Interviewer: What surface does this nanobody cover on its target, the pyridoxal phosphate homeostasis protein from Eubacteriales?

Designer: Mostly loops, along with neighbouring helix ends and strands, offering small side chains, exposed backbone and some charges. The structures and binding outcomes here all come from computation, with nothing measured.

Interviewer: Numbering runs sequentially along each chain, with no antibody scheme. The target is: MNKCALQSSANEKEDNQLTALIPEANKQREAEIQKAYETLQEDIRQSAVRAGRPADSVRLIAVTKNFGTADIDAILALGHTELGENRVQEMNSKIDYYTERNQLYSWHMIGTLQRNKVRQIVGRVAMIHSVDSLPLLKEIEKRSAEAACVTEVLLQVNISLEESKHGFTSAEIAPLLQKRDKFPHIRFRGLMTMAPHYDDPEQTRPIFRAARLLQEKLSTDLNLPDFDQLSMGMTNDYHQAIEEGSTMLRVGSAIFGSRYQ

The starting nanobody is: QVQLVESGGGLVQAGGSLRLSCTASGYGFSIERMAWYRQAPGKERELVAAILDTGTTAYADSVKGRFTISRDNTKNTVSLQMDSLKPEDTAVYYCNAKVLLRGPPSHFFFWGQGTQVTVSS

The predicted pose of the binder on its target:
């Protein structure tokens, strides 16, 4: 019954007319995305092996912000499931779309998360990477408890010490994790960090190394074997991130290109 | 592949009862959470009740005291007993499961196709 609303929407009509006018361009776009995705995945595997790591040790989070379902479908058709979004409203609309189509997906919240949006995502996302403050952590705990769910989080750490950057300082993380019993509906899985943009991406390496060493020390010192994830590395610095031990990359433009950025 | 199948919807008069059931089928998974959501026409889908593998439950305020969620982990079945039904409970009810598949350390979310509950005054 709900298919009637989708078939009759004005936006659906406009999309169908546009698709009918340029069908060869749509096929070419799909093929370009699929080629870029396969090239990226092969490069990730080879980079891991060159770094002395298993070929499958690094997960790709395909960043979908500002790209529509036609573009996302291209990589889902290849069996890709892990997706990342920066904004709750855009992510939830895509989750709803793919839920109605019985697609297998795993959405990650990777952008700045406002406390008043947390209720809208608990129970819907595989992981929140962008937990950057104690008030946000408390809100996630509250809403997860209210929904009887356990929410997986990464703690966002600001290694570079840029003044206006979001994230915990390195020193704040251990005391927070020592109080983890106050957060029974949160599963702490590791760290997220971002390096500043550098013209030479080798300058990111000390930042990624510091994040890995912090994660290893926290996991060992606090006996947290499941605190083992490192979300670091994006389009311009993922080779350095892989070499320094990243477990999850957040890549968009290398897959989908630069659209209106 | 995990599939969720709901049953037990239908038409009932206000004050009546229904029992919804949802069974997850497939192999190679564990289920951390099962839940019921509902969506009335023109409204957002909302959580009705949820239950964790530990037995912890949660209910929407609008259904507390009237609805009871339970699960049978041996059959991968969740049930929602709905008593003292009101016209405001009219909606499509969806089963949801948070599942860990064998493989990558991530969870996936599965939804049933929904079952209509209609409460007439």
């Amino acid at each position: 019954m709900n298919k009637c609303a989708l078939q009759s929407s004005a936006n659906e009509k406009e999309d169908n007319q546009l698709t009918a006018l340029i069908p060869e361009a749509n096929k070419q776009r799909e093929a370009e995305i699929q080629k870029a995705y396969e090239t990226l995945q092969e490069d990730i595997r080879q980079s891991a092996v060159r770094a002395g790591r298993p070929a499958d040790s690094v997960r790709l989070i395909a960043v979908t912000k500002n790209f529509g379902t036609a573009d996302i479908d291209a990589i889902l058709a290849l069996g890709h499931t892990e997706l990342g979004e920066n904004r709750v409203q855009e992510m939830n609309s895509k989750i709803d779309y793919y839920t109605e189509r019985n697609q297998l997906y795993s959405w990650h919240m990777i952008g700045t998360l406002q406390r008043n949006k947390v209720r809208q995502i608990v129970g819907r996302v595989a992981m929140i990477h962008s937990v950057d403050s104690l008030p946000l952590l408390k809100e996630i705990e509250k809403r997860s408890a209210e929904a009887a769910c356990v929410t997986e989080v990464l703690l966002q750490v600001n290694i570079s010490l840029e003044e206006s950057k979001h994230g915990f300082t390195s020193a704040e993380i251990a005391p927070l994790l020592q109080k983890r019993d106050k957060f029974p509906h949160i599963r702490f899985r590791g760290l997220m960090t971002m390096a500043p943009h550098y013209d030479d991406p080798e300058q990111t390496r000390p930042i990624f190394r510091a994040a890995r060493l912090l994660q290893e020390k926290l996991s060992t010192d606090l006996n947290l074997p499941d605190f083992d994830q490192l979300s670091m590395g994006m389009t311009n610095d993922y080779h350095q991130a892989i070499e320094e031990g990243s477990t999850m990359l957040r890549v968009g433009s290398a897959i989908f290109g630069s659209r209106y950025q | 592949q995990v599939q969720l199948v709901e049953s037990g919807g239908g038409l009932v008069q206000a004050g009546g009862s229904l029992r919804l059931s949802c069974t997850a089928s497939g192999y190679g998974f564990s289920i951390e959470r099962m839940a019921w959501y509902r969506q009335a026409p023109g409204k957002e889908r909302e959580l009705v009740a949820a239950i964790l593998d530990t037995g912890t439950t949660a209910y929407a305020d609008s259904v507390k005291g009237r609805f009871t969620i339970s699960r049978d982990n041996t059959k991968n079945t969740v049930s929602l007993q709905m008593d003292s039904l009101k016209p405001e409970d009219t909606a499509v009810y969806y089963c949801n499961a948070k599942v860990l598949l064998r493989g990558p350390p991530s969870h996936f979310f599965f939804w049933g196709q929904g079952t209509q509950v209609t409460v007439s005054s």

We begin with K98F, in the binder's CDR3. What does the lysine touch?

Designer: It hydrogen-bonds to the backbone of the target's V150, but lies near the like charge of R187. The candidate comes out ahead in the prediction and becomes the running best. The phenylalanine only grazes the target's V125 and V150, while the binder's W111 gains a hydrogen bond to the target's Y105. Relief of charge repulsion probably outweighs the lost bond.

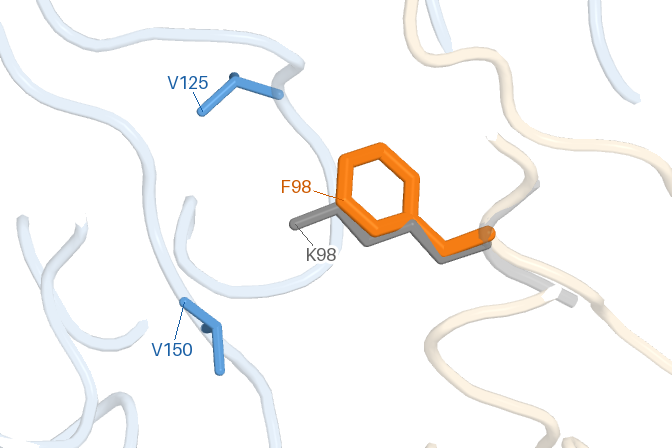
K98F near the target's V125 and V150, with the old side chain gray, the new one orange and target residues blue. These views use one predicted model apiece and draw its polar contacts as dashes; some don't hold up in repeat predictions, and the text doesn't count them.

Interviewer: What about L52Y with A58W, both in CDR2?

Designer: L52 rests against the target's A148, C149 and V150, and A58 against A147 and A148. This candidate is far less likely to bind, by the model, which cannot place it reliably. Two large rings may crowd a close fit, though either could be responsible.

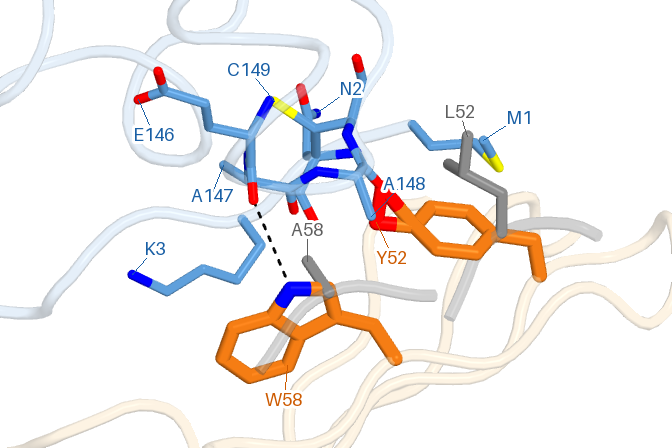
L52Y and A58W with the target's M1 to K3 and E146 to C149.

Interviewer: And E32W, in CDR1?

Designer: The glutamate forms a salt bridge with the target's R187. The prediction puts the swap far behind, with no dependable binding arrangement. Tryptophan cannot supply the negative charge, so that pairing seems important, though added bulk may also hurt.

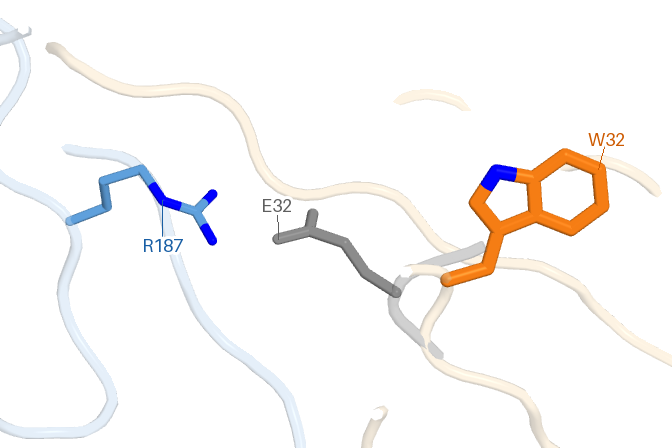
E32W beside the target's R187, laid onto the earlier design's pose.

Interviewer: How does L52I fare with F109K?

Designer: L52 lies along the target's A148 to V150, and F109, in CDR3, against Y105, G123, R124 and V125. Together the swaps come out far behind in the prediction, and the binder's position is uncertain. Lysine puts a positive charge near R124, while isoleucine branches closer to the backbone than leucine. Either might spoil the fit.

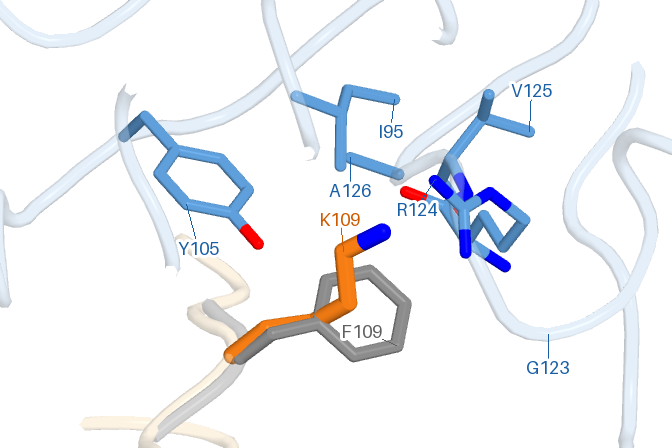
F109K among the target's I95, Y105 and G123 to A126, laid onto the earlier design's pose.

Interviewer: Take T57R, F108L and F109L together.

Designer: T57, in CDR2, just brushes the target's A148. F108 contacts the target's T81, L104, Y105 and S106, with F109 on its patch alongside. The candidate is less likely to bind, by the model, so the running best stays. R57 still only brushes A148, L108 keeps just the target's L104, and L109 keeps R124 and V125. The binder's R45 and W111 add contacts with the target's T99, and H107 leans on E152, but these apparently cannot replace the rings' broad coverage.

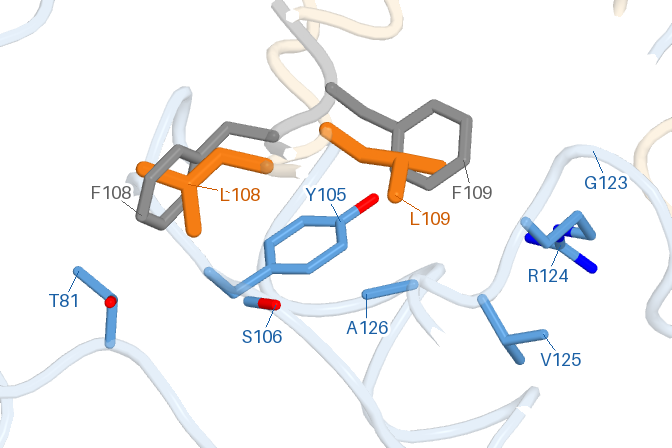
F108L and F109L with the target's T81, Y105, S106 and G123 to A126.

Interviewer: What happens with R33N, T56S and A58E?

Designer: R33, in CDR1, hydrogen-bonds to the backbone of the target's A147 and A148 and lies against C149. T56 skims A148 and H185, and A58 meets the same alanines as R33. The candidate falls far behind in the prediction, without a trustworthy placement. Asparagine may be too short to reach that backbone, or glutamate may suit the alanines poorly; the effects cannot be separated.

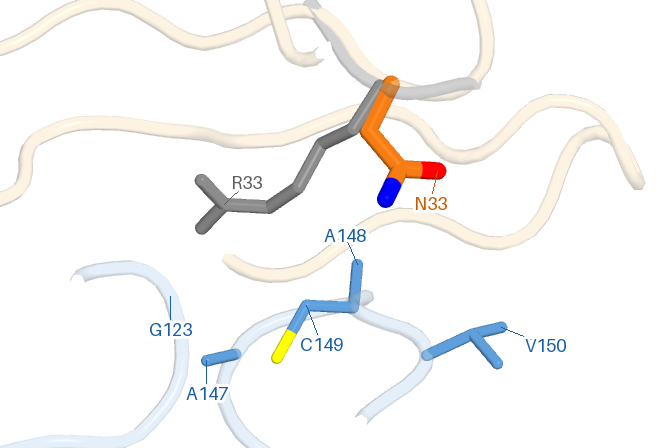
R33N near the target's G123 and A147 to V150, laid onto the earlier design's pose.

Interviewer: And L52D alone?

Designer: It replaces the leucine covering the target's A148, C149 and V150. By the model, binding is far less likely, and no clear pose emerges. Burying a charge against this largely nonpolar patch is probably costly.

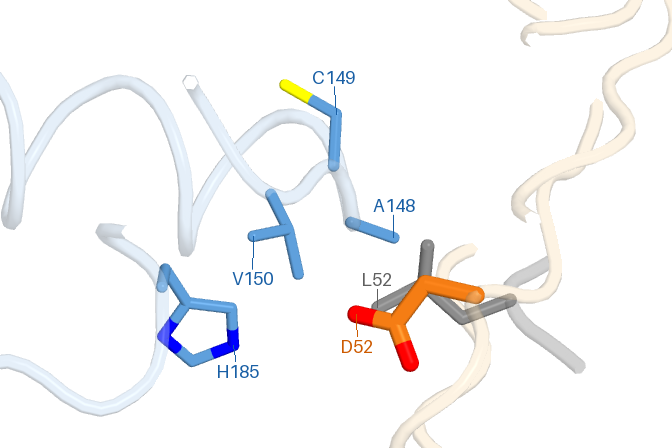
L52D with the target's A148, C149, V150 and H185.

Interviewer: Consider T56S, R102S and P104R.

Designer: T56 has only its light contact with the target's A148 and H185, and the binder's R102 and P104, in CDR3, touch nothing consistently. This candidate comes out ahead in the prediction, and all its swaps enter the running best. S56 skims A148, S102 stays free, and R104 hydrogen-bonds to the target's T81. The binder's P105 now meets the target's R59, and the binder's S106 bonds to E82, while H107 loses its backbone bond to the target's S106. CDR3 may be settling more favorably, but no single swap can take the credit.

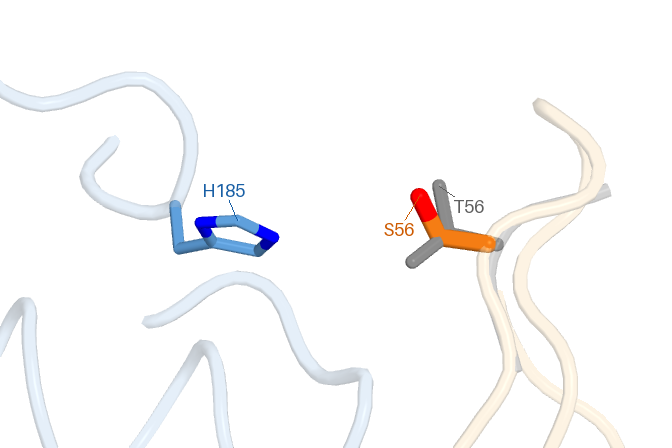
T56S beside the target's H185.

Interviewer: What of P105I with S106G?

Designer: The binder's P105 rests on the target's R59, and its S106 hydrogen-bonds to R59 and E82. The pair comes out behind in the prediction. Isoleucine still reaches R59, but glycine makes no lasting contact. Losing the serine's bonds is a likely cause, and the loop may also loosen.

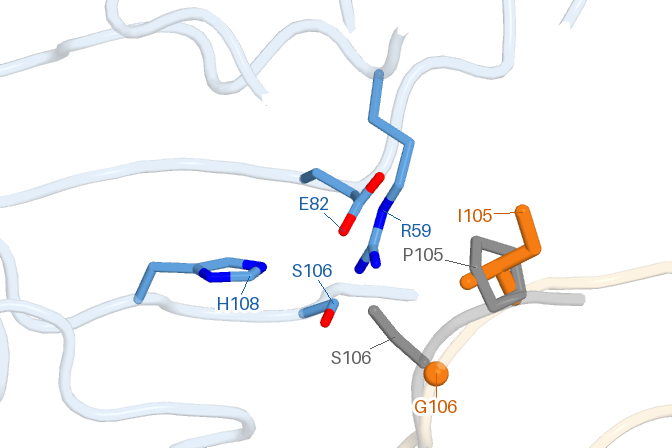
P105I and S106G with the target's R59, E82, S106 and H108.

Interviewer: And S56T with H107V?

Designer: S56 grazes the target's A148, and H107 only grazes the target's S106, A126, E152 and R187. The model finds this candidate more likely to bind, making it the running best. The restored T56 skims A148 and H185, and V107 recovers the backbone bond to the target's S106. F98 settles against G123 and C149, although F108 loses the target's S106 and F109 loses G123. Valine favors an extended backbone, which may help that bond, but the threonine could contribute too.

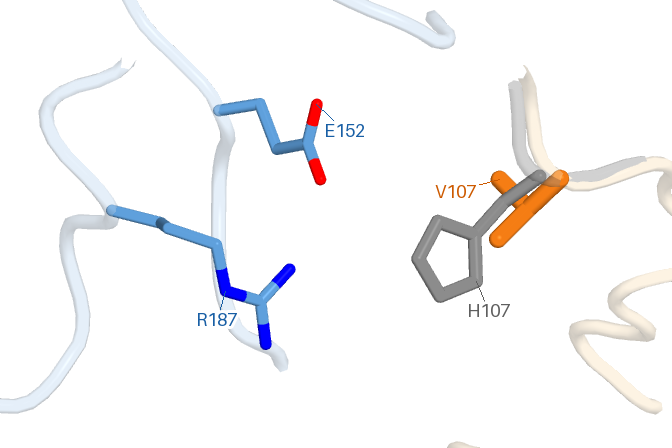
H107V near the target's E152 and R187.

Interviewer: How about L52M?

Designer: The leucine still covers the target's A148 to V150. The candidate comes out about level in the prediction, so leucine stays. Methionine covers the same residues, and F109 regains the target's G123. A flexible, nonpolar side chain of similar size seems an adequate substitute.

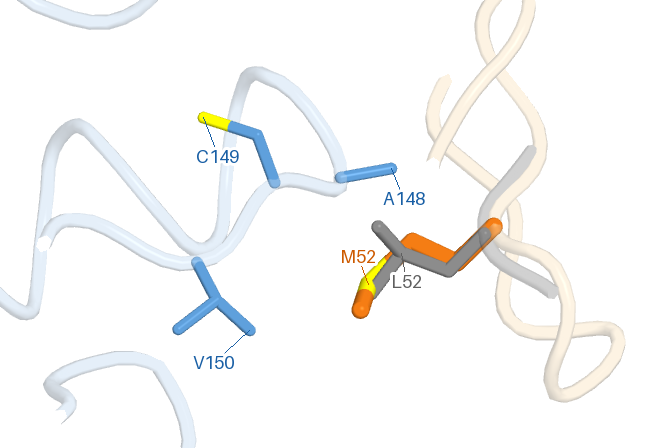
L52M with the target's A148, C149 and V150.

Interviewer: What do R33K and L52F do together?

Designer: R33 holds the target's backbone at A147 and A148, and both it and L52 touch C149. The candidate is far less likely to bind, by the model, and its placement is unreliable. Lysine keeps the charge but lacks arginine's spread of hydrogen-bond donors, and phenylalanine may be too bulky. Neither is isolated here.

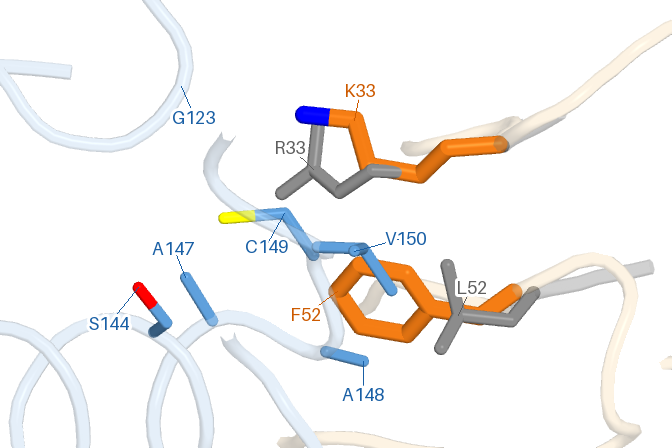
L52F and R33K with the target's G123, S144 and A147 to V150, laid onto the earlier design's pose.

Interviewer: And F98W with P105G?

Designer: F98 sits against the target's G123 and C149, and the binder's P105 against R59. The prediction leaves this pair far behind. Tryptophan keeps the same partners, glycine makes a backbone bond to R59, and F108 regains the target's S106. However, L52 loses V150 and V107 loses its backbone bond. A larger ring or a looser loop may disturb its neighbours, though the contacts hardly explain so large a drop.

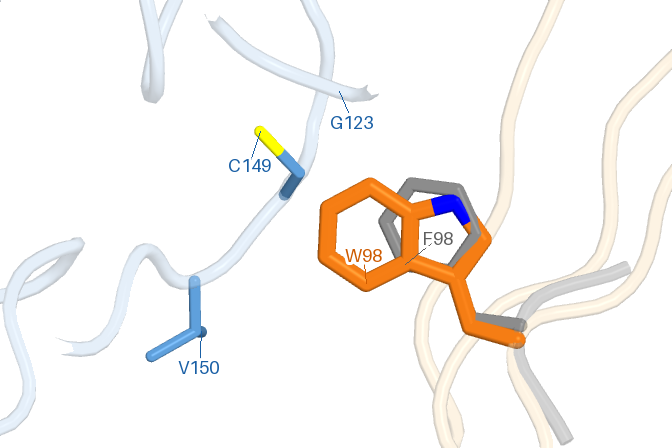
F98W with the target's G123, C149 and V150.

Interviewer: What about R104G, S106L and F108Y?

Designer: The binder's R104 now only brushes the target's T81, its S106 bonds to R59 and E82, and F108 covers the target's T81, L104 and Y105. The candidate comes out far behind in the prediction, and the binder shifts. G104 loses contact, L106 merely grazes R59, and F98 leaves C149. Tyrosine adds a hydrogen bond to T81 and contact with the target's S106, and V107 reaches A126. The lost serine bonds may again matter, though any of the swaps could contribute.

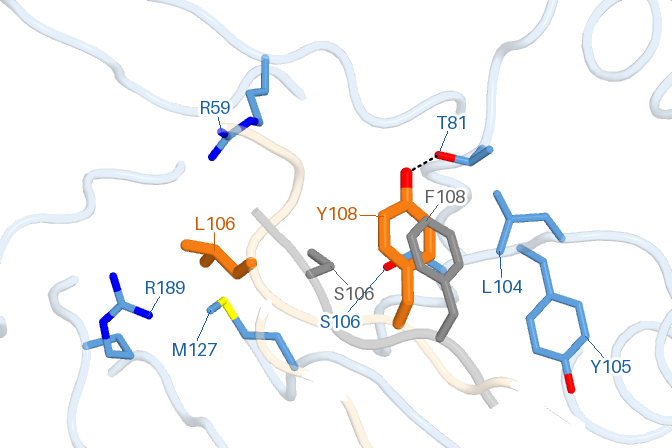
F108Y and S106L with the target's R59, T81, L104 to S106, M127 and R189.

Interviewer: Which design is best overall?

Designer: The one carrying K98F, R102S, P104R and H107V, with T56 restored. It is far more likely to bind than the start, by the model, and its interface is predicted with confidence.

Its sequence is: QVQLVESGGGLVQAGGSLRLSCTASGYGFSIERMAWYRQAPGKERELVAAILDTGTTAYADSVKGRFTISRDNTKNTVSLQMDSLKPEDTAVYYCNAFVLLSGRPSVFFFWGQGTQVTVSS

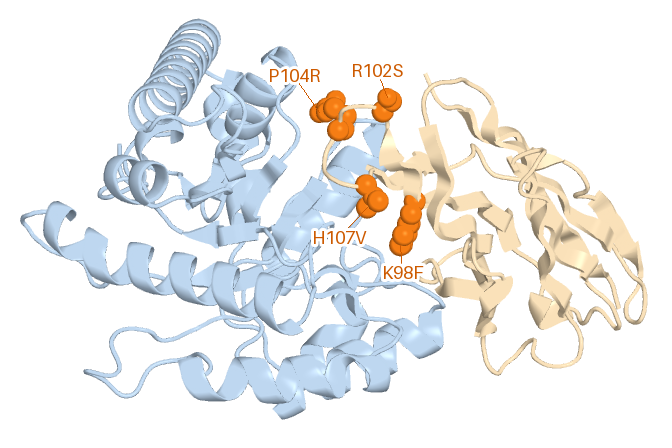
The whole final complex, with the target pale blue, the binder pale orange and side chains that differ from the start as orange spheres.

Interviewer: So what does this target want from a binder?

Designer: The predictions most directly favor glutamate at binder position 32 for the target's R187, phenylalanine over lysine at 98, and leucine or methionine at 52 against A148 to V150. With less certainty, because those swaps come in groups, they favor R33 and a small A58 against the target's A147 and A148. In CDR3, the favored set is P105 and S106 facing the target's R59 and E82, V107 bonding through its backbone, and phenylalanines at 108 and 109 spanning the target's L104, Y105, R124 and V125. The binder's L47, F110 and W111 also contact the target but go untested.

The predictions argue against a negative charge at 52, losing the one at 32, or placing a positive charge at 98. More tentatively, they discourage large rings at 52 and 58, and glycines at 104 to 106 of the binder.